# Fitting a minibinder to a DUF3718 domain

How can a helical binder cover an oily patch while accommodating the charges beside it? That is the problem posed by this DUF3718 domain-containing protein from Alteromonadaceae, where leucine, methionine and tyrosine lie near lysine and glutamate.

Target sequence: QDYYSGISCGGNSLIRTAMLNDAVETGTLMVKKMPKSDLSSPEQDGKTVVAWASENGLTNSPIVAVLNDRI

Starting binder sequence: NPITLEEAQKALKDFAKNLLKGEAVQEKAKLMSEKKIKEMEDKIKEAVDFGIDIMKEVAKEAKEKGESKAEASKKLRRILAFFQMILVNIAFNQ

In silico complex, binder last:
């Protein structure tokens, strides 16, 4: 649980990092393992991962589809 | 050659061990407090544990869907590469 929020890569959360690297299998499974509250909560920059994905042109990512289905 | 679940998990664990005892990390650690070293080691362990769990889920889904060993292996290698990248980032971008 804590490692979901305490681990980052270049300032990006694990889920954002998966989206940026098109790591669909990894990102999908991380979304399934994380608590819904973490997936829907603002991250370090005050944005939810879904909001951040929209602002960064990643709304078509399969990981976003899984996020929307889970939240 | 397809990689198995056990081989992928071992590769990630071995990578973490080799990273931590490698010269680059050891030289950086000389400049770090004991608290910061412990935090780095804890984050690496947590990332390894998470990667191991993700690998288990991929293998489980592959078995349920009847995927070939080659298909499952490709997914395991991508997961391995992703977590290896995370571990390097933990060690060097504190």
């Amino acid at each position: 649980q804590d490692y979901y929020s305490g681990i980052s890569c270049g300032g990006n959360s694990l889920i954002r990092t998966a989206m940026l690297n098109d790591a669909v299998e990894t990102g999908t499974l991380m979304v399934k393992k994380m608590p819904k509250s973490d997936l829907s909560s603002p991250e370090q920059d005050g944005k939810t991962v879904v909001a951040w994905a929209s602002e960064n042109g990643l709304t078509n990512s399969p990981i976003v589809a899984v996020l929307n289905d889970r939240i | 050659n397809p990689i198995t679940l056990e081989e992928a998990q071992k590769a990630l664990k071995d990578f973490a061990k080799n990273l931590l005892k490698g010269e680059a990390v050891q030289e950086k650690a000389k400049l770090m407090s004991e608290k910061k070293i412990k935090e780095m080691e804890d984050k690496i362990k947590e990332a390894v544990d998470f990667g191991i769990d993700i690998m288990k889920e991929v293998a489980k889904e592959a078995k349920e869907k009847g995927e070939s060993k080659a298909e499952a292996s490709k997914k395991l290698r991508r997961i391995l590469a992703f977590f290896q990248m995370i571990l390097v980032n933990i060690a060097f971008n504190q």

The binder has 94 residues and meets the target with helices 3 and 4. Every structure and outcome here reflects a computational view of the interface, and none was measured. Each mutant is built on the running best, initially the starting binder, and compared with it.

## The hydrophobic patch and its rim

Good or bad for binding: E61Y/F82M?

Result: Bad, with a large predicted loss. Originally, binder Glu61 on helix 3 forms a salt bridge with target Lys32, while Phe82 on helix 4 rests against target Thr17, Ala18, Ala23, Thr26 and Met30. The mutant cannot be placed reliably, and either mutation could be responsible.

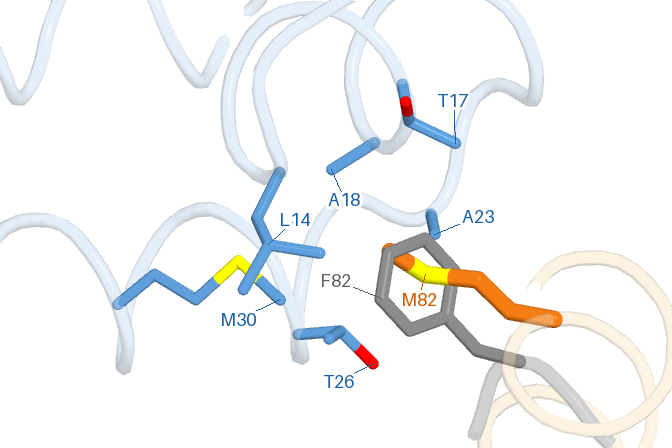
F82M, with the old side chain gray, the new one orange, and target residues, including Thr17, Ala18 and Thr26, blue. These views use one predicted model apiece and draw its polar contacts as dashes; the discussion ignores those that don't recur across predictions.

Is D53N/I86V worse at binding than the running best?

Result: No, they are predicted to be comparable. One carbon shorter, binder Val86 on helix 4 keeps target Leu14 but loses Cys9. Position 53 on helix 3 only grazes the target with either side chain. Neither mutation is kept.

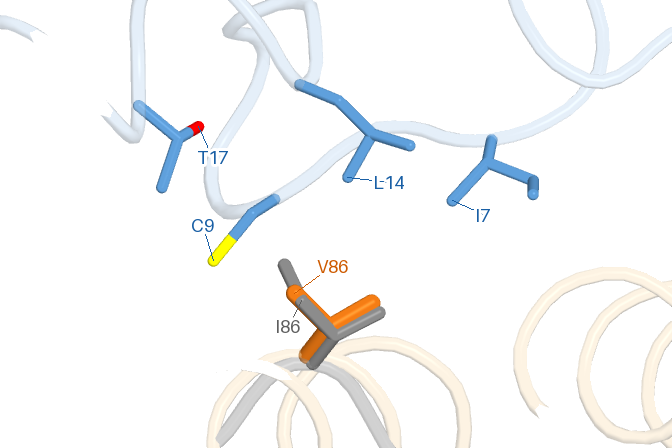
I86V near target Ile7, Cys9, Leu14 and Thr17.

If I90L were built, would it beat the running best?

Result: Most likely, according to the prediction, and it is carried forward. Binder Leu90 on helix 4 brushes target Ile7, as isoleucine does, and also Ser8. Packing elsewhere is both gained and lost, so the contacts offer no clear explanation.

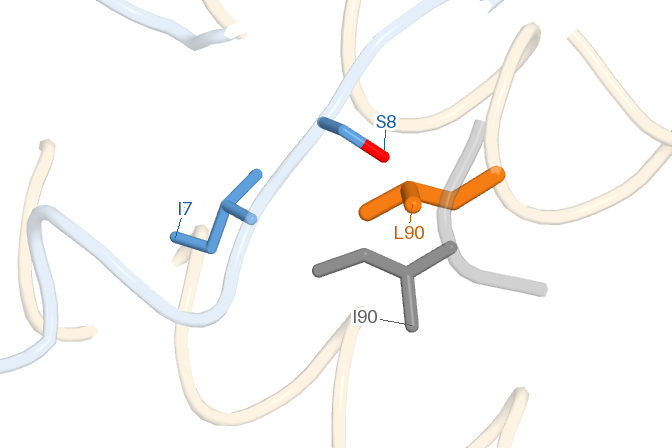
I90L beside target Ile7 and Ser8.

Is D53E a gain or a loss for binding?

Result: A predicted gain, and it is kept. In the running best, binder Asp53 hydrogen-bonds to target Tyr3, whereas the longer Glu53 finds no steady partner. The contacts do not account for the improvement.

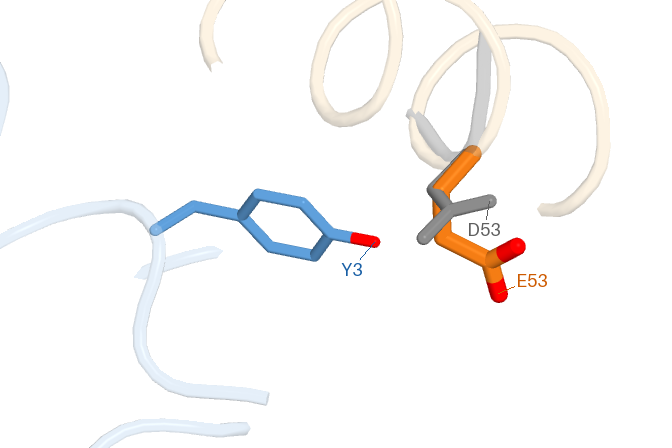
D53E beside target Tyr3.

## Facing the target's helices

Would you expect F82K to help the binder engage the target?

Result: No, it is predicted to hinder engagement severely. Binder Phe82 now contacts target Leu14, Thr17, Ala18, Asn21, Ala23 and Thr26; with lysine, no dependable complex emerges. Burying a charge among these uncharged residues is probably costly.

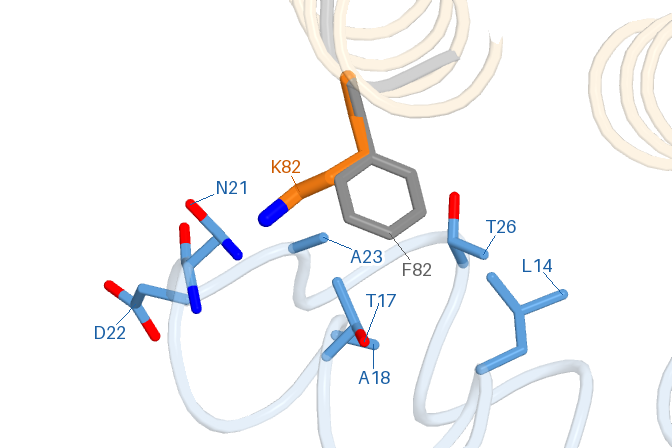
F82K laid onto the earlier design's pose, near target Leu14, Ala18 and Thr26.

Good or bad for binding: E57K/K75Q?

Result: Very bad, as modelled. Binder Glu57 on helix 3 touches target Leu29 and pairs with Lys33, while binder Lys75 on helix 4 lies against target Glu25. The mutant's placement is uncertain. Repulsion from Lys33 is plausible, but losing the positive charge near Glu25 may also matter.

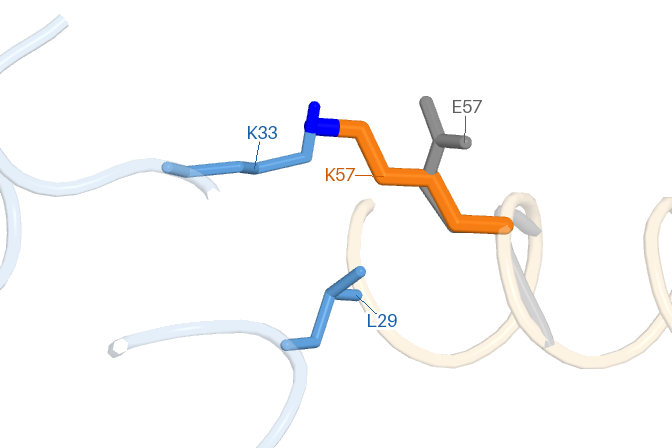
E57K laid onto the earlier design's pose, near target Leu29 and Lys33.

Is F82W worse at binding than the running best?

Result: Yes, it is predicted to be far worse. Binder Phe82 fits among target Thr17, Ala18 and their neighbors, but the tryptophan mutant has no convincing arrangement. Aromatic character alone seems insufficient, and the double ring may be too large.

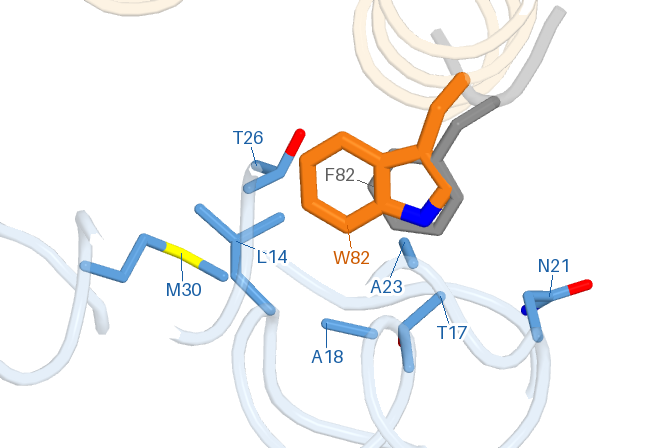
F82W among target Thr17, Ala18, Ala23 and Thr26.

If E46R/E57W/M85W were built, would it beat the running best?

Result: Probably not; it is predicted to fall far short. The mutations reverse binder Glu46's charge near target Tyr3, remove the acid paired with target Lys33, and enlarge binder Met85 beside target Asn21. With no trustworthy structure and several changes at once, the cause stays open.

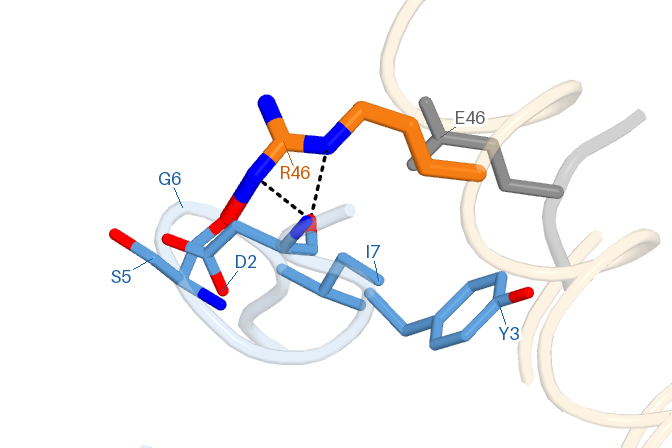
E46R near target Asp2, Tyr3, Gly6 and Ile7.

Would you call K75Y/F82Y a gain or a loss?

Result: A large computed loss. Binder Tyr75 still touches target Glu25, but without lysine's charge. Binder Tyr82 keeps much of phenylalanine's packing and hydrogen-bonds to the backbone of target Leu14. That bond may not repay burying a hydroxyl, though neither mutation is isolated.

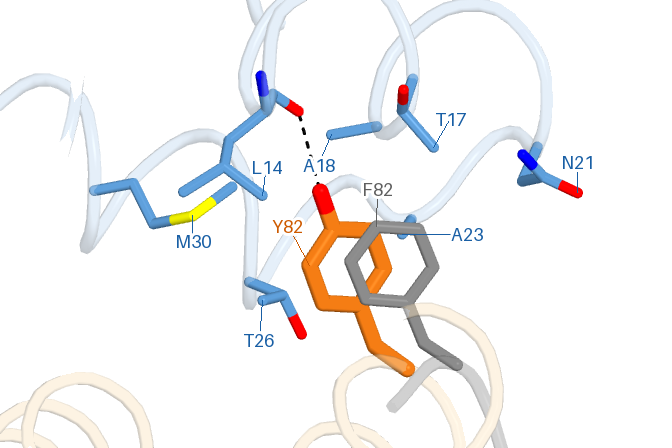
F82Y near target Leu14, Thr17, Thr26 and Met30.

## The target's N-terminal loop and the flanking charges

Would you expect E46M/L87I to help engagement?

Result: Yes, it is predicted to help, and both mutations are kept. Where binder Glu46 on helix 3 only skims target Tyr3, Gly6 and Ile7, Met46 settles against them. Binder position 87 has no steady target contact before or after, so methionine's nonpolar packing is the likelier, though unproven, cause.

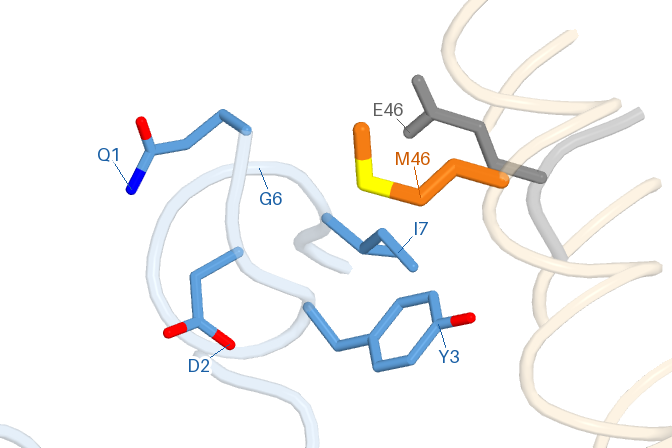
E46M beside target Tyr3, Gly6 and Ile7.

Good or bad for binding: E53L/I86V?

Result: Good, by prediction, and this becomes the running best. Binder position 53 trades its hydrogen bond and packing with target Tyr3 for contact with Lys33, whose long hydrocarbon stem could suit leucine. Binder Val86 again keeps target Leu14 and releases Cys9.

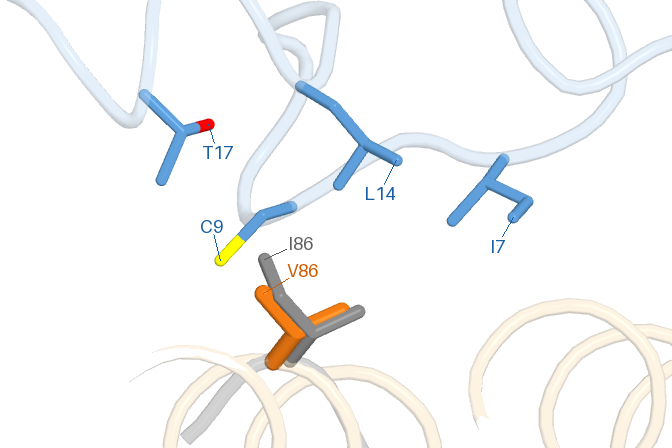
I86V beside target Cys9, Leu14 and Thr17.

Is L53E worse at binding than the running best?

Result: No, their modelled binding is comparable, so Leu53 stays. Binder Glu53 regains target Tyr3, while binder Glu57 loses its salt bridge to target Lys33. The tie suggests that Val86 supplies the preceding gain, although it brings none alongside D53N in the starting binder.

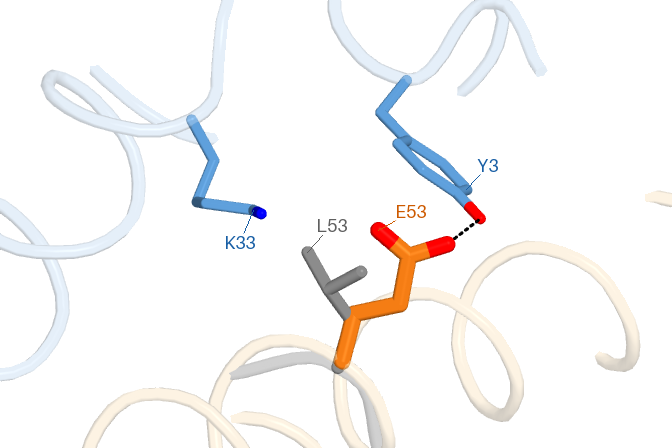
L53E with target Tyr3 and Lys33.

If L53E/R78M/Q94N were built, would it beat the running best?

Result: Most likely; predicted binding improves, and all three are carried forward. On helix 4, binder Met78 lies against target Glu25 in place of arginine's salt bridge. Binder Glu53 returns to target Tyr3, and terminal position 94 has no steady contact either way. Since L53E alone is neutral, the other mutations probably contribute, but the contacts do not show how.

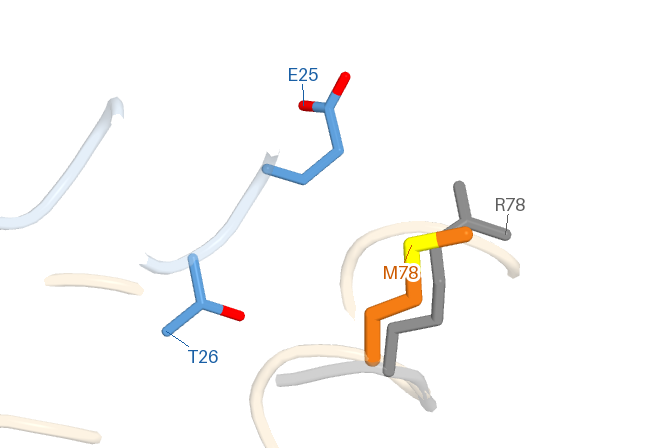
R78M beside target Glu25 and Thr26.

## Around target Leu14, Tyr3 and Ile7

Is D49S/V86Y a gain or a loss for binding?

Result: A heavy predicted loss. Binder Ser49 on helix 3 sits more firmly against target Tyr3. Binder Tyr86 keeps target Leu14, adds Ser13 and Thr17, and hydrogen-bonds to the Asn12 backbone. However, binder Glu57 loses target Lys33, and binder Met85 shifts off target Asn21, suggesting that the bulky ring disturbs the wider fit.

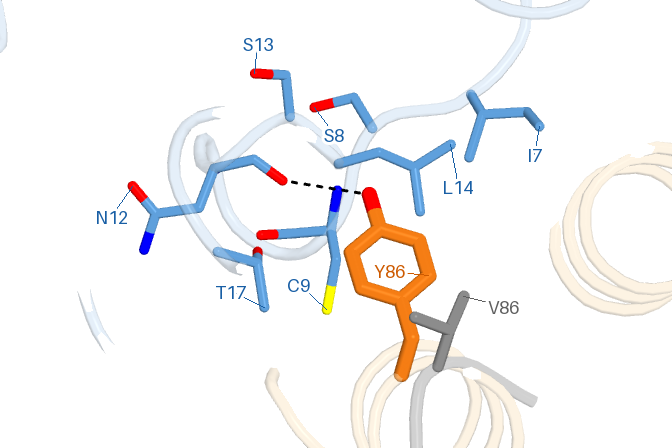
V86Y near target Asn12, Ser13, Leu14 and Thr17.

Would you expect F50I/F83S to help engagement?

Result: No, it is expected to hinder it greatly. Binder Phe50 on helix 3 spans target Tyr3, Leu14, Met30, Lys33 and Met34. Isoleucine loses the last three while gaining Tyr4 and Ile7. Binder Ser83 gives up light contact with target Thr26 and Met30. Together they probably leave hydrophobic surface poorly covered.

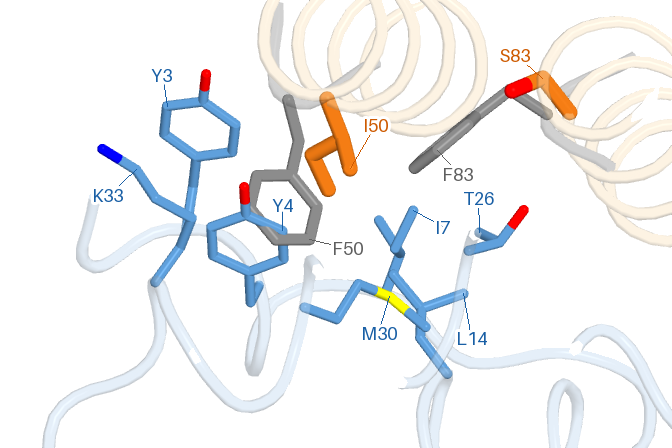
F50I/F83S near target Tyr3, Leu14, Thr26 and Met30.

Good or bad for binding: E53D/V86I?

Result: Bad, by a wide predicted margin. Binder Asp53 keeps the hydrogen bond to target Tyr3 but loses the packing, and binder Ile86 adds target Cys9 and Thr17 to Leu14. Both undo mutations from earlier gains, although these modest contact changes hardly explain so large a drop.

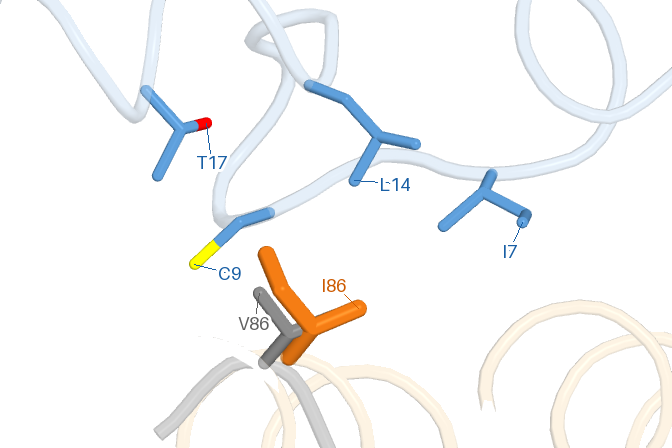
V86I near target Cys9, Leu14 and Thr17.

Is A47Q worse at binding than the running best?

Result: Yes, much worse in the prediction. Binder Ala47 on helix 3 only brushes target Ile7; glutamine presses against it and hydrogen-bonds to the Tyr3 backbone. Binder Lys43 also gains loop contacts, but Met46, Phe50 and Ile54 lose target Gly6, Met34 and Lys33, respectively. The larger side chain may unseat its neighbors.

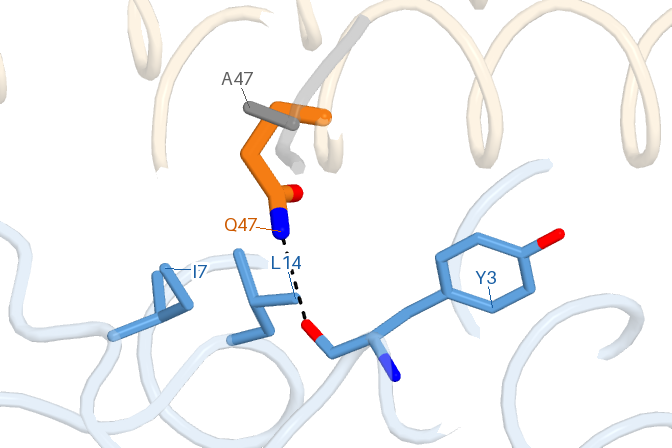
A47Q beside target Tyr3, Ile7 and Leu14.

If D49I/M85Q were built, would it beat the running best?

Result: Probably not; its computed binding falls far short. Binder Ile49 gains packing against target Tyr3, but the polar Gln85 on helix 4 scarcely reaches target Asn21, methionine's partner. Binder Glu61 and Leu90 also lose their hold on target Lys32 and Ile7. Either mutation could be responsible.

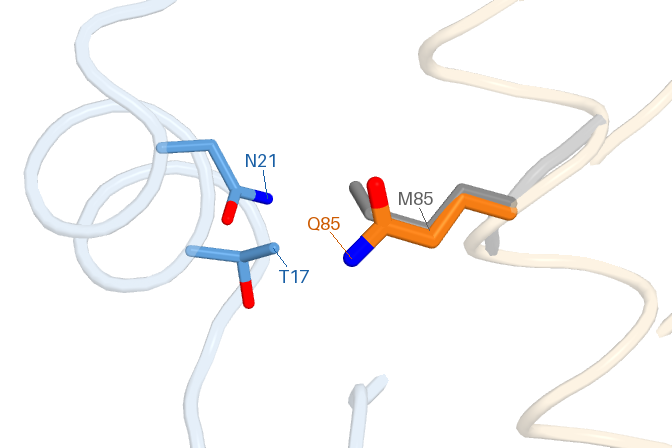
M85Q beside target Thr17 and Asn21.

Would you call L90M a gain or a loss?

Result: Seemingly neither; the prediction is a wash, and Leu90 stays. Both nonpolar side chains rest on target Ile7, and extra packing by binder Ala47, Phe50 and Phe82 brings no evident benefit.

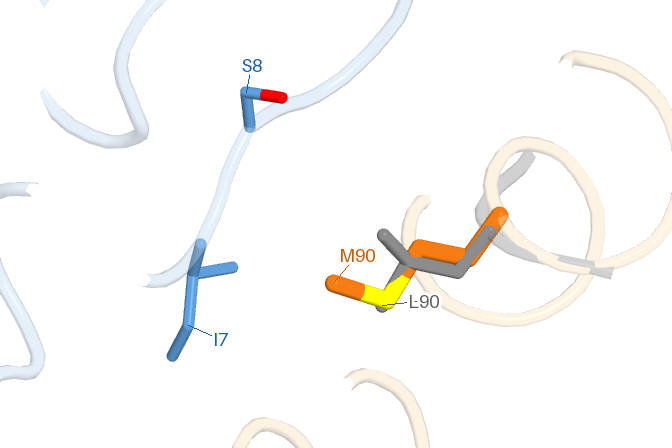
L90M beside target Ile7 and Ser8.

## The whole interface

The overall best carries E46M/D53E/R78M/I86V/L87I/I90L/Q94N. Its interface is modelled with confidence, and it is predicted to bind far better than the start.

Final binder sequence: NPITLEEAQKALKDFAKNLLKGEAVQEKAKLMSEKKIKEMEDKIKMAVDFGIEIMKEVAKEAKEKGESKAEASKKLRMILAFFQMVIVNLAFNN

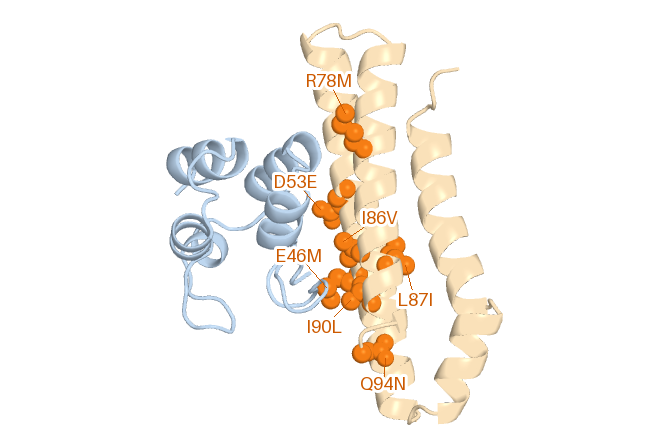
The final complex, with the target pale blue, the binder pale orange, and side chains that differ from the start as orange spheres.

The predictions favor a nonpolar center built on binder Phe50, Ile54 and Phe82, all meeting target Met30. Position 82 appears to need phenylalanine: lysine and tryptophan fare badly alone, as do methionine and tyrosine alongside other mutations. Around this center, the favored binder has Met46 and leucine or methionine at 90 against target Ile7, a small Ala47, a compact Val86 on target Leu14, and Met85 beside target Asn21.

At the rim, the predictions favor keeping binder Glu57 and Glu61 opposite target Lys33 and Lys32, and binder Lys75 near target Glu25, though this evidence comes from combined mutations. Binder position 53 accepts glutamate or leucine, and position 78 can do without its salt bridge. The changes to avoid are charge in the center, like charges face to face, and extra bulk at binder positions 47, 82 and 86, even when it adds a hydrogen bond.